Side-chain requirements of a minibinder for leech profilin

Target, profilin from Hirudinea: MSWDSYRDRLIQSGCVEKAAICGVEDAAVWSQSSGFNVTPVDIKSIMNAFSDPADIRANGINVGGTKYFCLQADNSQIQGRKGSSGVSIAKSNRCLIIGTYSDIQQPGNCRKQVEVIRDYLLNTGY

Starting design, a 77-residue minibinder: PPGPNSPPRPSWLRVLRLLRRRIRQYRRRRAAAGEGDEEMEEAVERDALFIEFVVDRLLAAGDPEVARRARRVLRDA

Predicted structure:
Amino acid sequence: MSWDSYRDRLIQSGCVEKAAICGVEDAAVWSQSSGFNVTPVDIKSIMNAFSDPADIRANGINVGGTKYFCLQADNSQIQGRKGSSGVSIAKSNRCLIIGTYSDIQQPGNCRKQVEVIRDYLLNTGY
Amino acid sequence: PPGPNSPPRPSWLRVLRLLRRRIRQYRRRRAAAGEGDEEMEEAVERDALFIEFVVDRLLAAGDPEVARRARRVLRDA
């Protein structure tokens, strides 16, 4: 299964609008959907937030050119919202899994899809 | 085109053990879920999606023995 296949599984679920699979060590996008512009700066900011979420809780988190209000953050996941849309982010050992949802998608369904991919990667050594 | 790293390639035995463990968790959570327990219902749905994903991985291997063992795990776990 290629990294593009993980991205595509998220999109094909119907629950995720834009998806990205990123490497934590290289701060790089390994695969992302068309029109999603996740940057190394985004990745580094997300990684910092897992250790110390104070900034994103106060100021929000930027992902792909959009700034989301932080709804939840812990050492392995972040949930953000902008109006009726939002973002779910989950961390495994080596990866960030990022999925956005639109106003016609359910936040909880997007989160579950992102977490399934993170859980599989985590349980297989990533 | 491949990314800078290749995705994990775990043995099918490891993936079968993951499947068995998650099915047992799914069944425990479903049995323990009370009516209106939204947090538990979400966890049960996530377990079901994980199981579906792992079964798809096992069947994509194209190996009749792997498929047979996956079906046995689905039945017995």

The site combines the target's N-terminal region (M1 to R9), its C-terminal helix and tail (K112 to Y126), and W30 on a strand. The binder lays a proline-rich loop along the target's W3, Y6, W30 and Y126. Its first helix reaches the target's N123 and T124, while its second covers V116, I117 and Y120, flanked by salt bridges. All structures and binding effects described here are computational predictions, not measurements. Each mutant is built on the current lead, initially the starting design, and compared with it.

The P10S/R46N/V54A mutant is predicted to be a much weaker binder than the current lead. In the second helix, N46 gives up arginine's salt bridges to the target's E115 and D119, and A54 offers less hydrophobic surface to the target's Y120. A new hydrogen bond from loop residue S10 to the target's T124 backbone apparently does not compensate, although no single edit can be blamed.

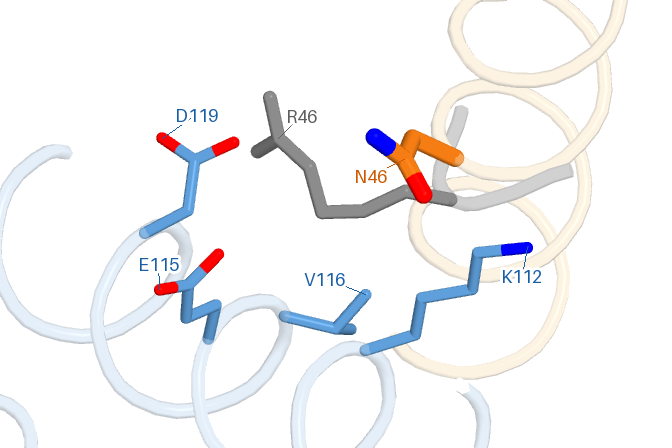
R46N beside the target's K112, E115, V116 and D119, with the old side chain gray, the new one orange and target residues blue. Throughout, dashed lines are the polar contacts of just the one model drawn; the text follows the consensus of the predictions, so the two can differ.

Upon P1K/P7A/F50G, the modelled complex forms less readily. The binder's F50 lies across the target's V116, D119 and Y120, whereas glycine only grazes V116 and generally destabilizes helices. In the loop, A7 loses the target's M1, and K1 makes no lasting contact. Lost hydrophobic packing is the likely cost.

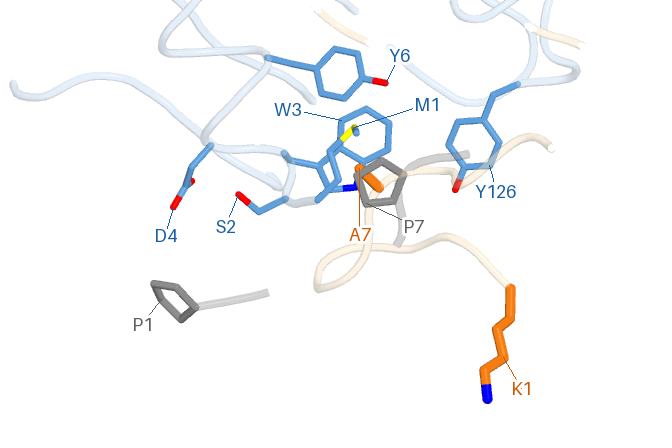
P7A and P1K with the target's M1, S2, W3, D4, Y6 and Y126.

The predicted affinity of S6Y/P7Y/F53I is far lower than that of the current lead. Isoleucine at binder position 53 keeps the target's R9, V116, I117 and Y120 but, unlike phenylalanine, does not reach its M1 and Y6. The bulky tyrosines may also unsettle the binder's loop: its position 6 backbone bond moves from the target's Y126 to W3, and its P8 leaves the target's L121 and T124.

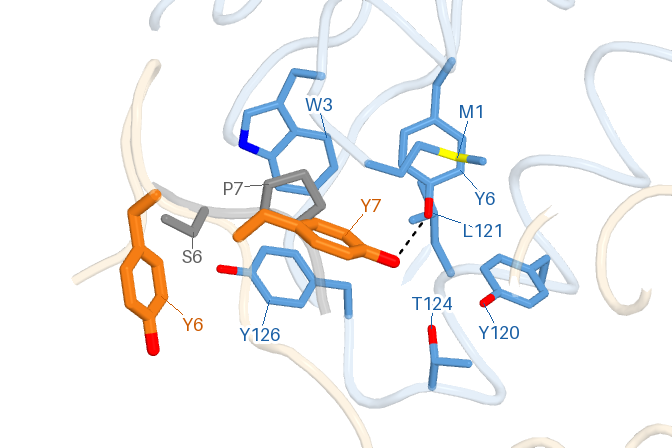
P7Y and S6Y with the target's M1, W3, Y6, Y120, L121, T124 and Y126.

As for L18I/R57Q/R72H, the binder is predicted to bind better, and this mutant becomes the current lead. In the first helix, I18 meets the target's N123 as leucine did, while H72 in the third stays off the interface. Q57 retains the target's M1 but loses arginine's packing and hydrogen bond with Y120. These contacts do not explain the gain.

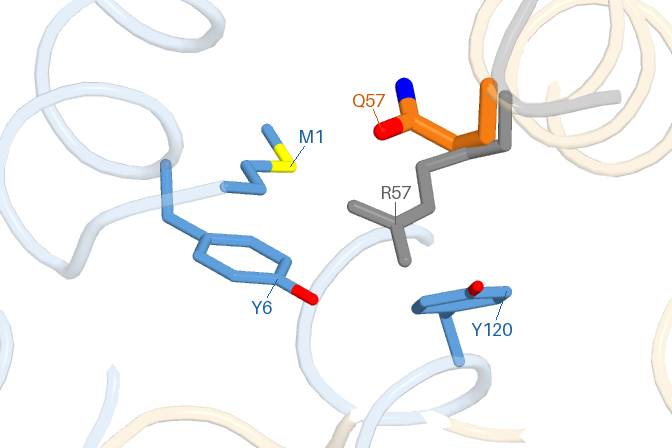
R57Q with the target's M1, Y6 and Y120.

For R14I/R21K/F50Q, predicted binding deteriorates sharply. The binder's R14 donates a hydrogen bond to the target's N123 backbone at the end of a helix, which an isoleucine side chain cannot do. Q50 trades broad aromatic packing for a hydrogen bond to the target's V116 backbone, probably a poor exchange on a largely nonpolar patch. K21 loses only a glancing contact with the target's N123.

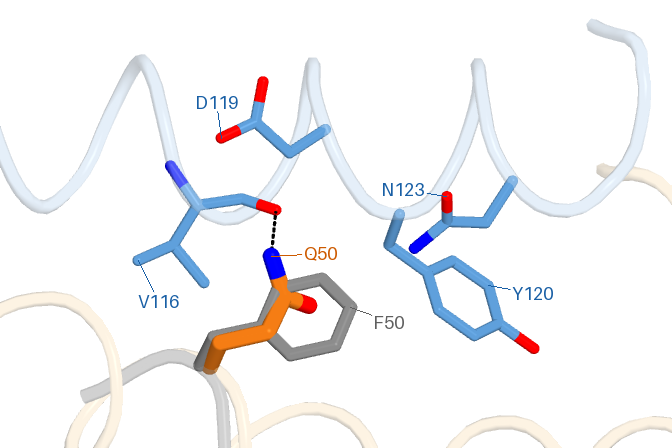
F50Q with the target's V116, D119, Y120 and N123.

The P4I/R21A/R46G mutant is a stronger binder in the model and is carried forward as the current lead. I4 and A21 shed marginal contacts with the target's D26 and N123, respectively, and G46 abandons the salt bridge to its E115. The contacts leave the improvement unexplained, but show that R46 is dispensable here, so its loss alone may not account for the earlier R46N mutant's decline.

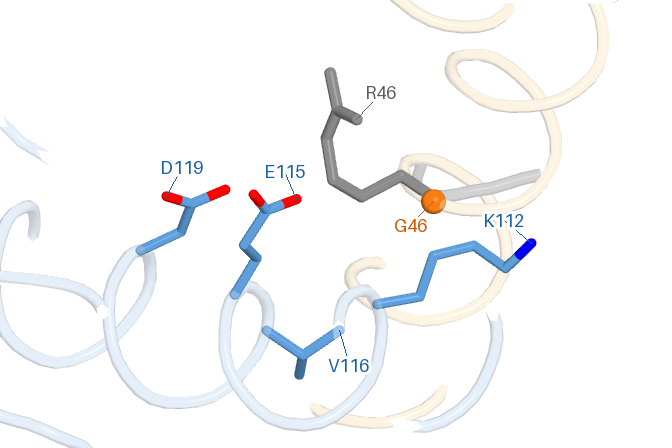
R46G with the target's K112, E115, V116 and D119.

Upon G3P/S6Q/E42D, the modelled complex forms about as readily, and the current lead stays. The binder's position 3 remains off the target. Q6 bonds to the target's Y126 through the backbone, as serine did, and D42 preserves the carboxylate that pairs with the target's K112.

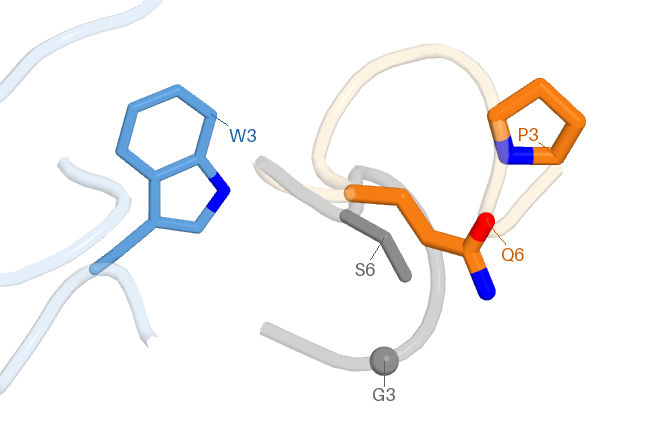
S6Q and G3P near the target's W3.

The computed affinity of P10V/E42L/L49F is much lower. V10 and F49 still touch the target's T124 and K112, respectively, but L42 cannot form a salt bridge with that lysine. The binder's F53 and Q57 also lose the target's M1 and Y120. The missing charge, a looser loop or crowding by the new ring could each contribute.

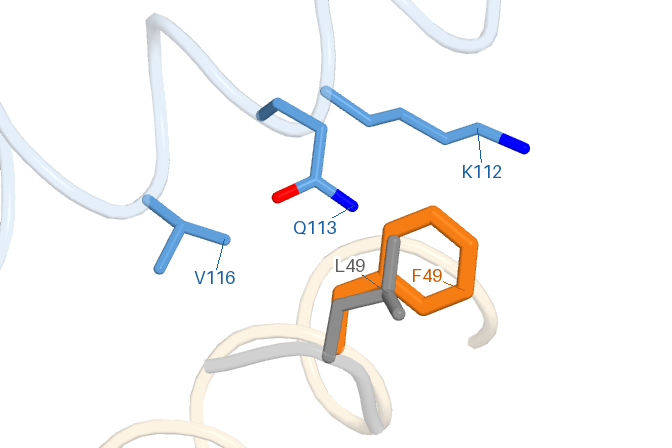
L49F with the target's K112, Q113 and V116.

With G3P/Q25L/E42D, the binder is expected to bind about as well as before, leaving the current lead in place. Its positions 3 and 25 make no persistent target contact, and D42 again pairs with the target's K112, suggesting that the shorter acid suffices.

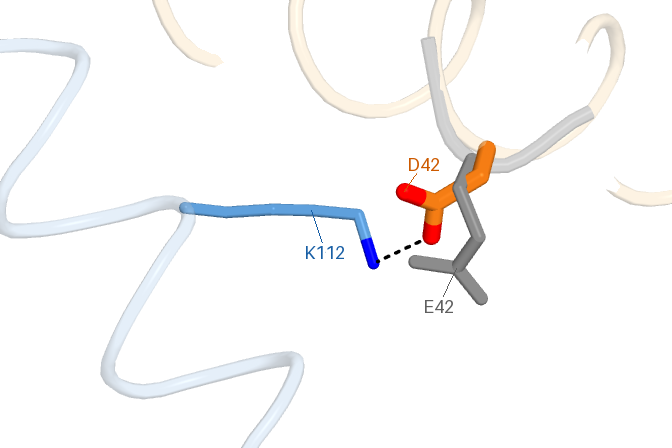
E42D with the target's K112.

For S6Q/E42D/E52Q, predicted binding is essentially unchanged, and the edits are not kept. The backbone bond to the target's Y126 and the salt bridge to its K112 both survive. Q52 merely brushes the target's R9, and the glutamate it replaces had no stable contact to lose.

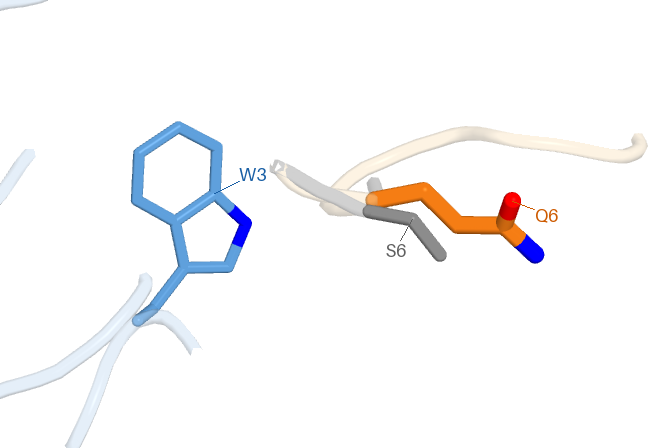
S6Q near the target's W3.

The S6Q/I18L/L49A mutant is predicted to be a weaker binder than the current lead. Q6 behaves as before, and the restored L18 still meets the target's N123. Leucine at binder position 49 rests against the target's K112, whose long side chain offers nonpolar surface, but alanine falls short. Since S6Q is tolerated elsewhere, suspicion rests on L49A, the reversion at 18, or both.

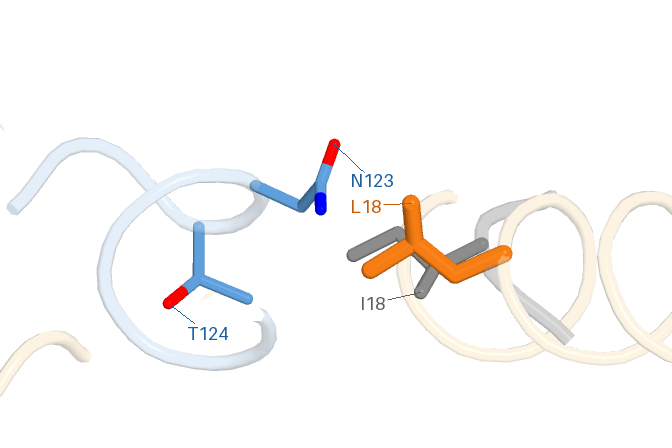
I18L with the target's N123 and T124.

Upon P7Y/P8D/E42Y, the modelled complex forms less readily. The binder's P8 nestles against the target's L121, T124 and Y126, contacts that charged aspartate forfeits. Y7 keeps the target's W3 and gains Y126 but loses M1, S2 and Y6, and the binder's N5 and S6 lose their backbone bonds. Y42 touches the target's G108 and K112 without a salt bridge. Proline rings pack well against aromatics, so their removal plausibly loosens the loop.

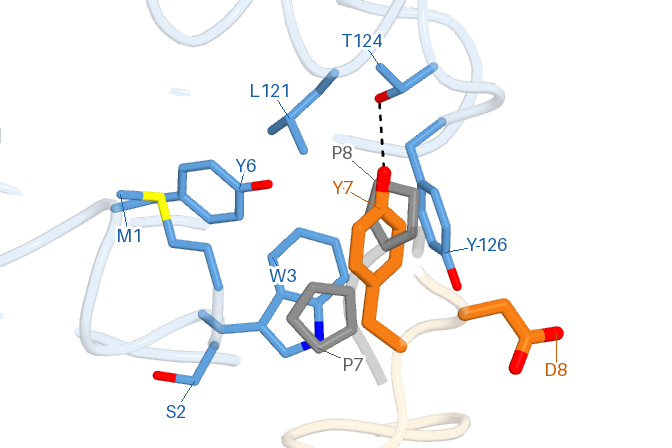
P7Y and P8D with the target's M1, S2, W3, Y6, L121, T124 and Y126.

The predicted affinity of F50W/V54L/Q57L is far lower. All these residues touch the target's Y120, and L57 adds its M1 and Y6. However, W50 loses the target's V116, and the binder's I18 and R22 part from the target's N123 and D119. Extra bulk around Y120 may pry the binder's first helix away.

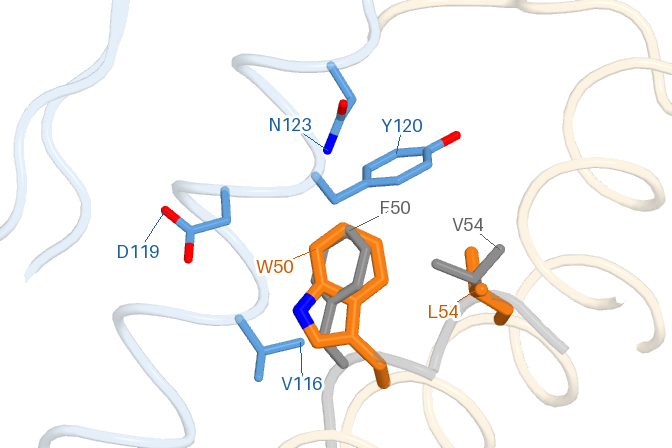
F50W and V54L with the target's V116, D119, Y120 and N123.

As for S6I/F50I/F53V, the binder is predicted to bind far worse. The model cannot place it reliably, so individual contacts cannot be interpreted. Replacing both central phenylalanines with smaller, beta-branched residues probably strips away too much packing and may weaken the helix.

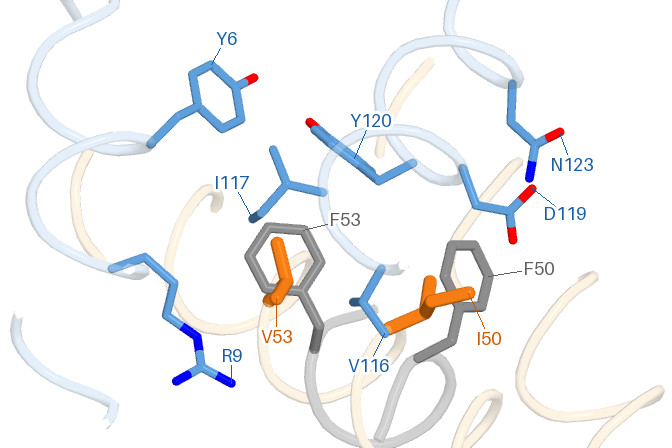
F53V and F50I with the target's Y6, R9, V116, I117, D119, Y120 and N123.

For S6I/L49Q/F53Y, predicted binding deteriorates. I6 keeps the backbone bond to the target's Y126, while Q49 exchanges packing against the target's K112 for a hydrogen bond to Q113. Y53 loses the target's M1 and Y6, and the binder's D56 loses its salt bridge to the target's R9. The added hydroxyl may fit this largely hydrophobic pocket poorly.

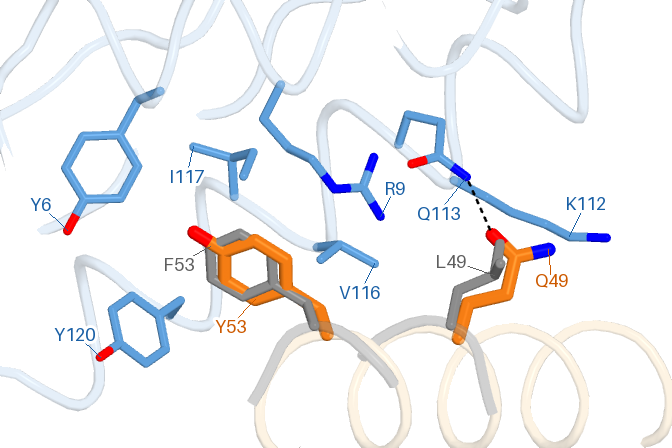
F53Y and L49Q with the target's Y6, R9, K112, Q113, V116, I117 and Y120.

The I18R/E42N/F53G mutant is a much weaker binder in the model and adopts a different pose. R18 now meets the target's D103 and I104, N42 loses the target's K112, and G53 skims its Q12, S13 and G14. Losing the central ring and a flanking charge together probably leaves too little to hold the original placement.

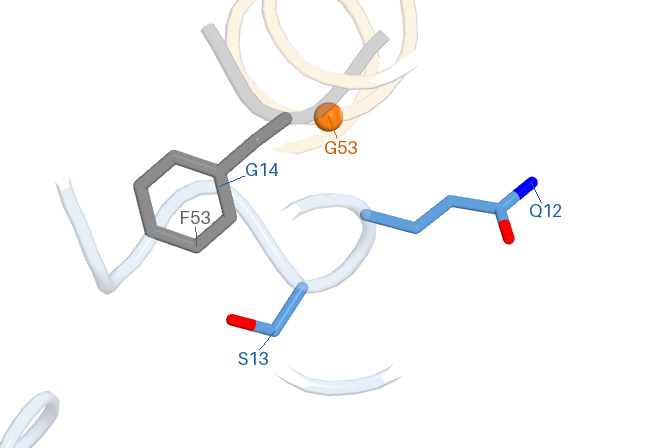
F53G, with the old binder laid onto the new pose, near the target's Q12, S13 and G14.

The best design overall combines L18I/R57Q/R72H with P4I/R21A/R46G. It is predicted to bind better than the starting design, with a confidently modelled interface.

Final design: PPGINSPPRPSWLRVLRILRARIRQYRRRRAAAGEGDEEMEEAVEGDALFIEFVVDQLLAAGDPEVARRARHVLRDA

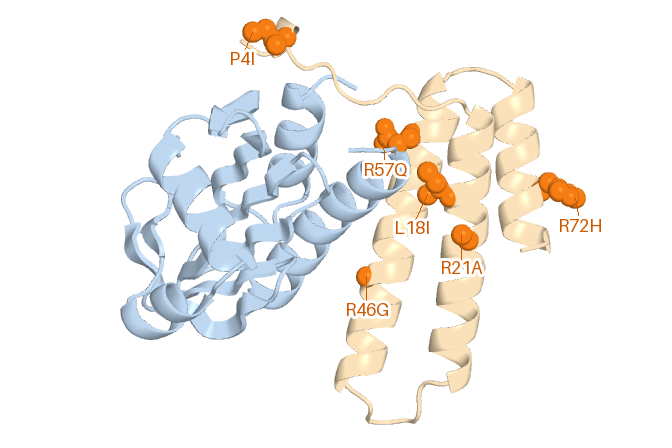
The final complex, with the target pale blue, the binder pale orange and side chains that differ from the start as orange spheres.

Because edits always come in groups, single-position preferences remain inferences. The predictions favor phenylalanine at binder position 53, among the target's M1, Y6, R9, V116, I117 and Y120, and at position 50, across its V116, D119 and Y120. Every mutant altering either ring is predicted to bind worse, whether the replacement is smaller, larger or more polar. They also favor prolines at binder positions 7, 8 and 10, following the target's W3, Y6, Y126 and T124, with V54 against its Y120 and L49 against its K112.

Around this core, the predictions favor either acid at binder position 42 for the target's K112, and retain R14 for the target's N123 backbone and E45, R22 and D56 for its K112, D119 and R9. Binder positions 3, 25 and 52 tolerate the edits tried, position 6 accepts glutamine, and the arginines at 46 and 57 are dispensable. The changes to avoid are those that hollow out or crowd the hydrophobic core, replace the contacting prolines, or remove the negative charge at position 42.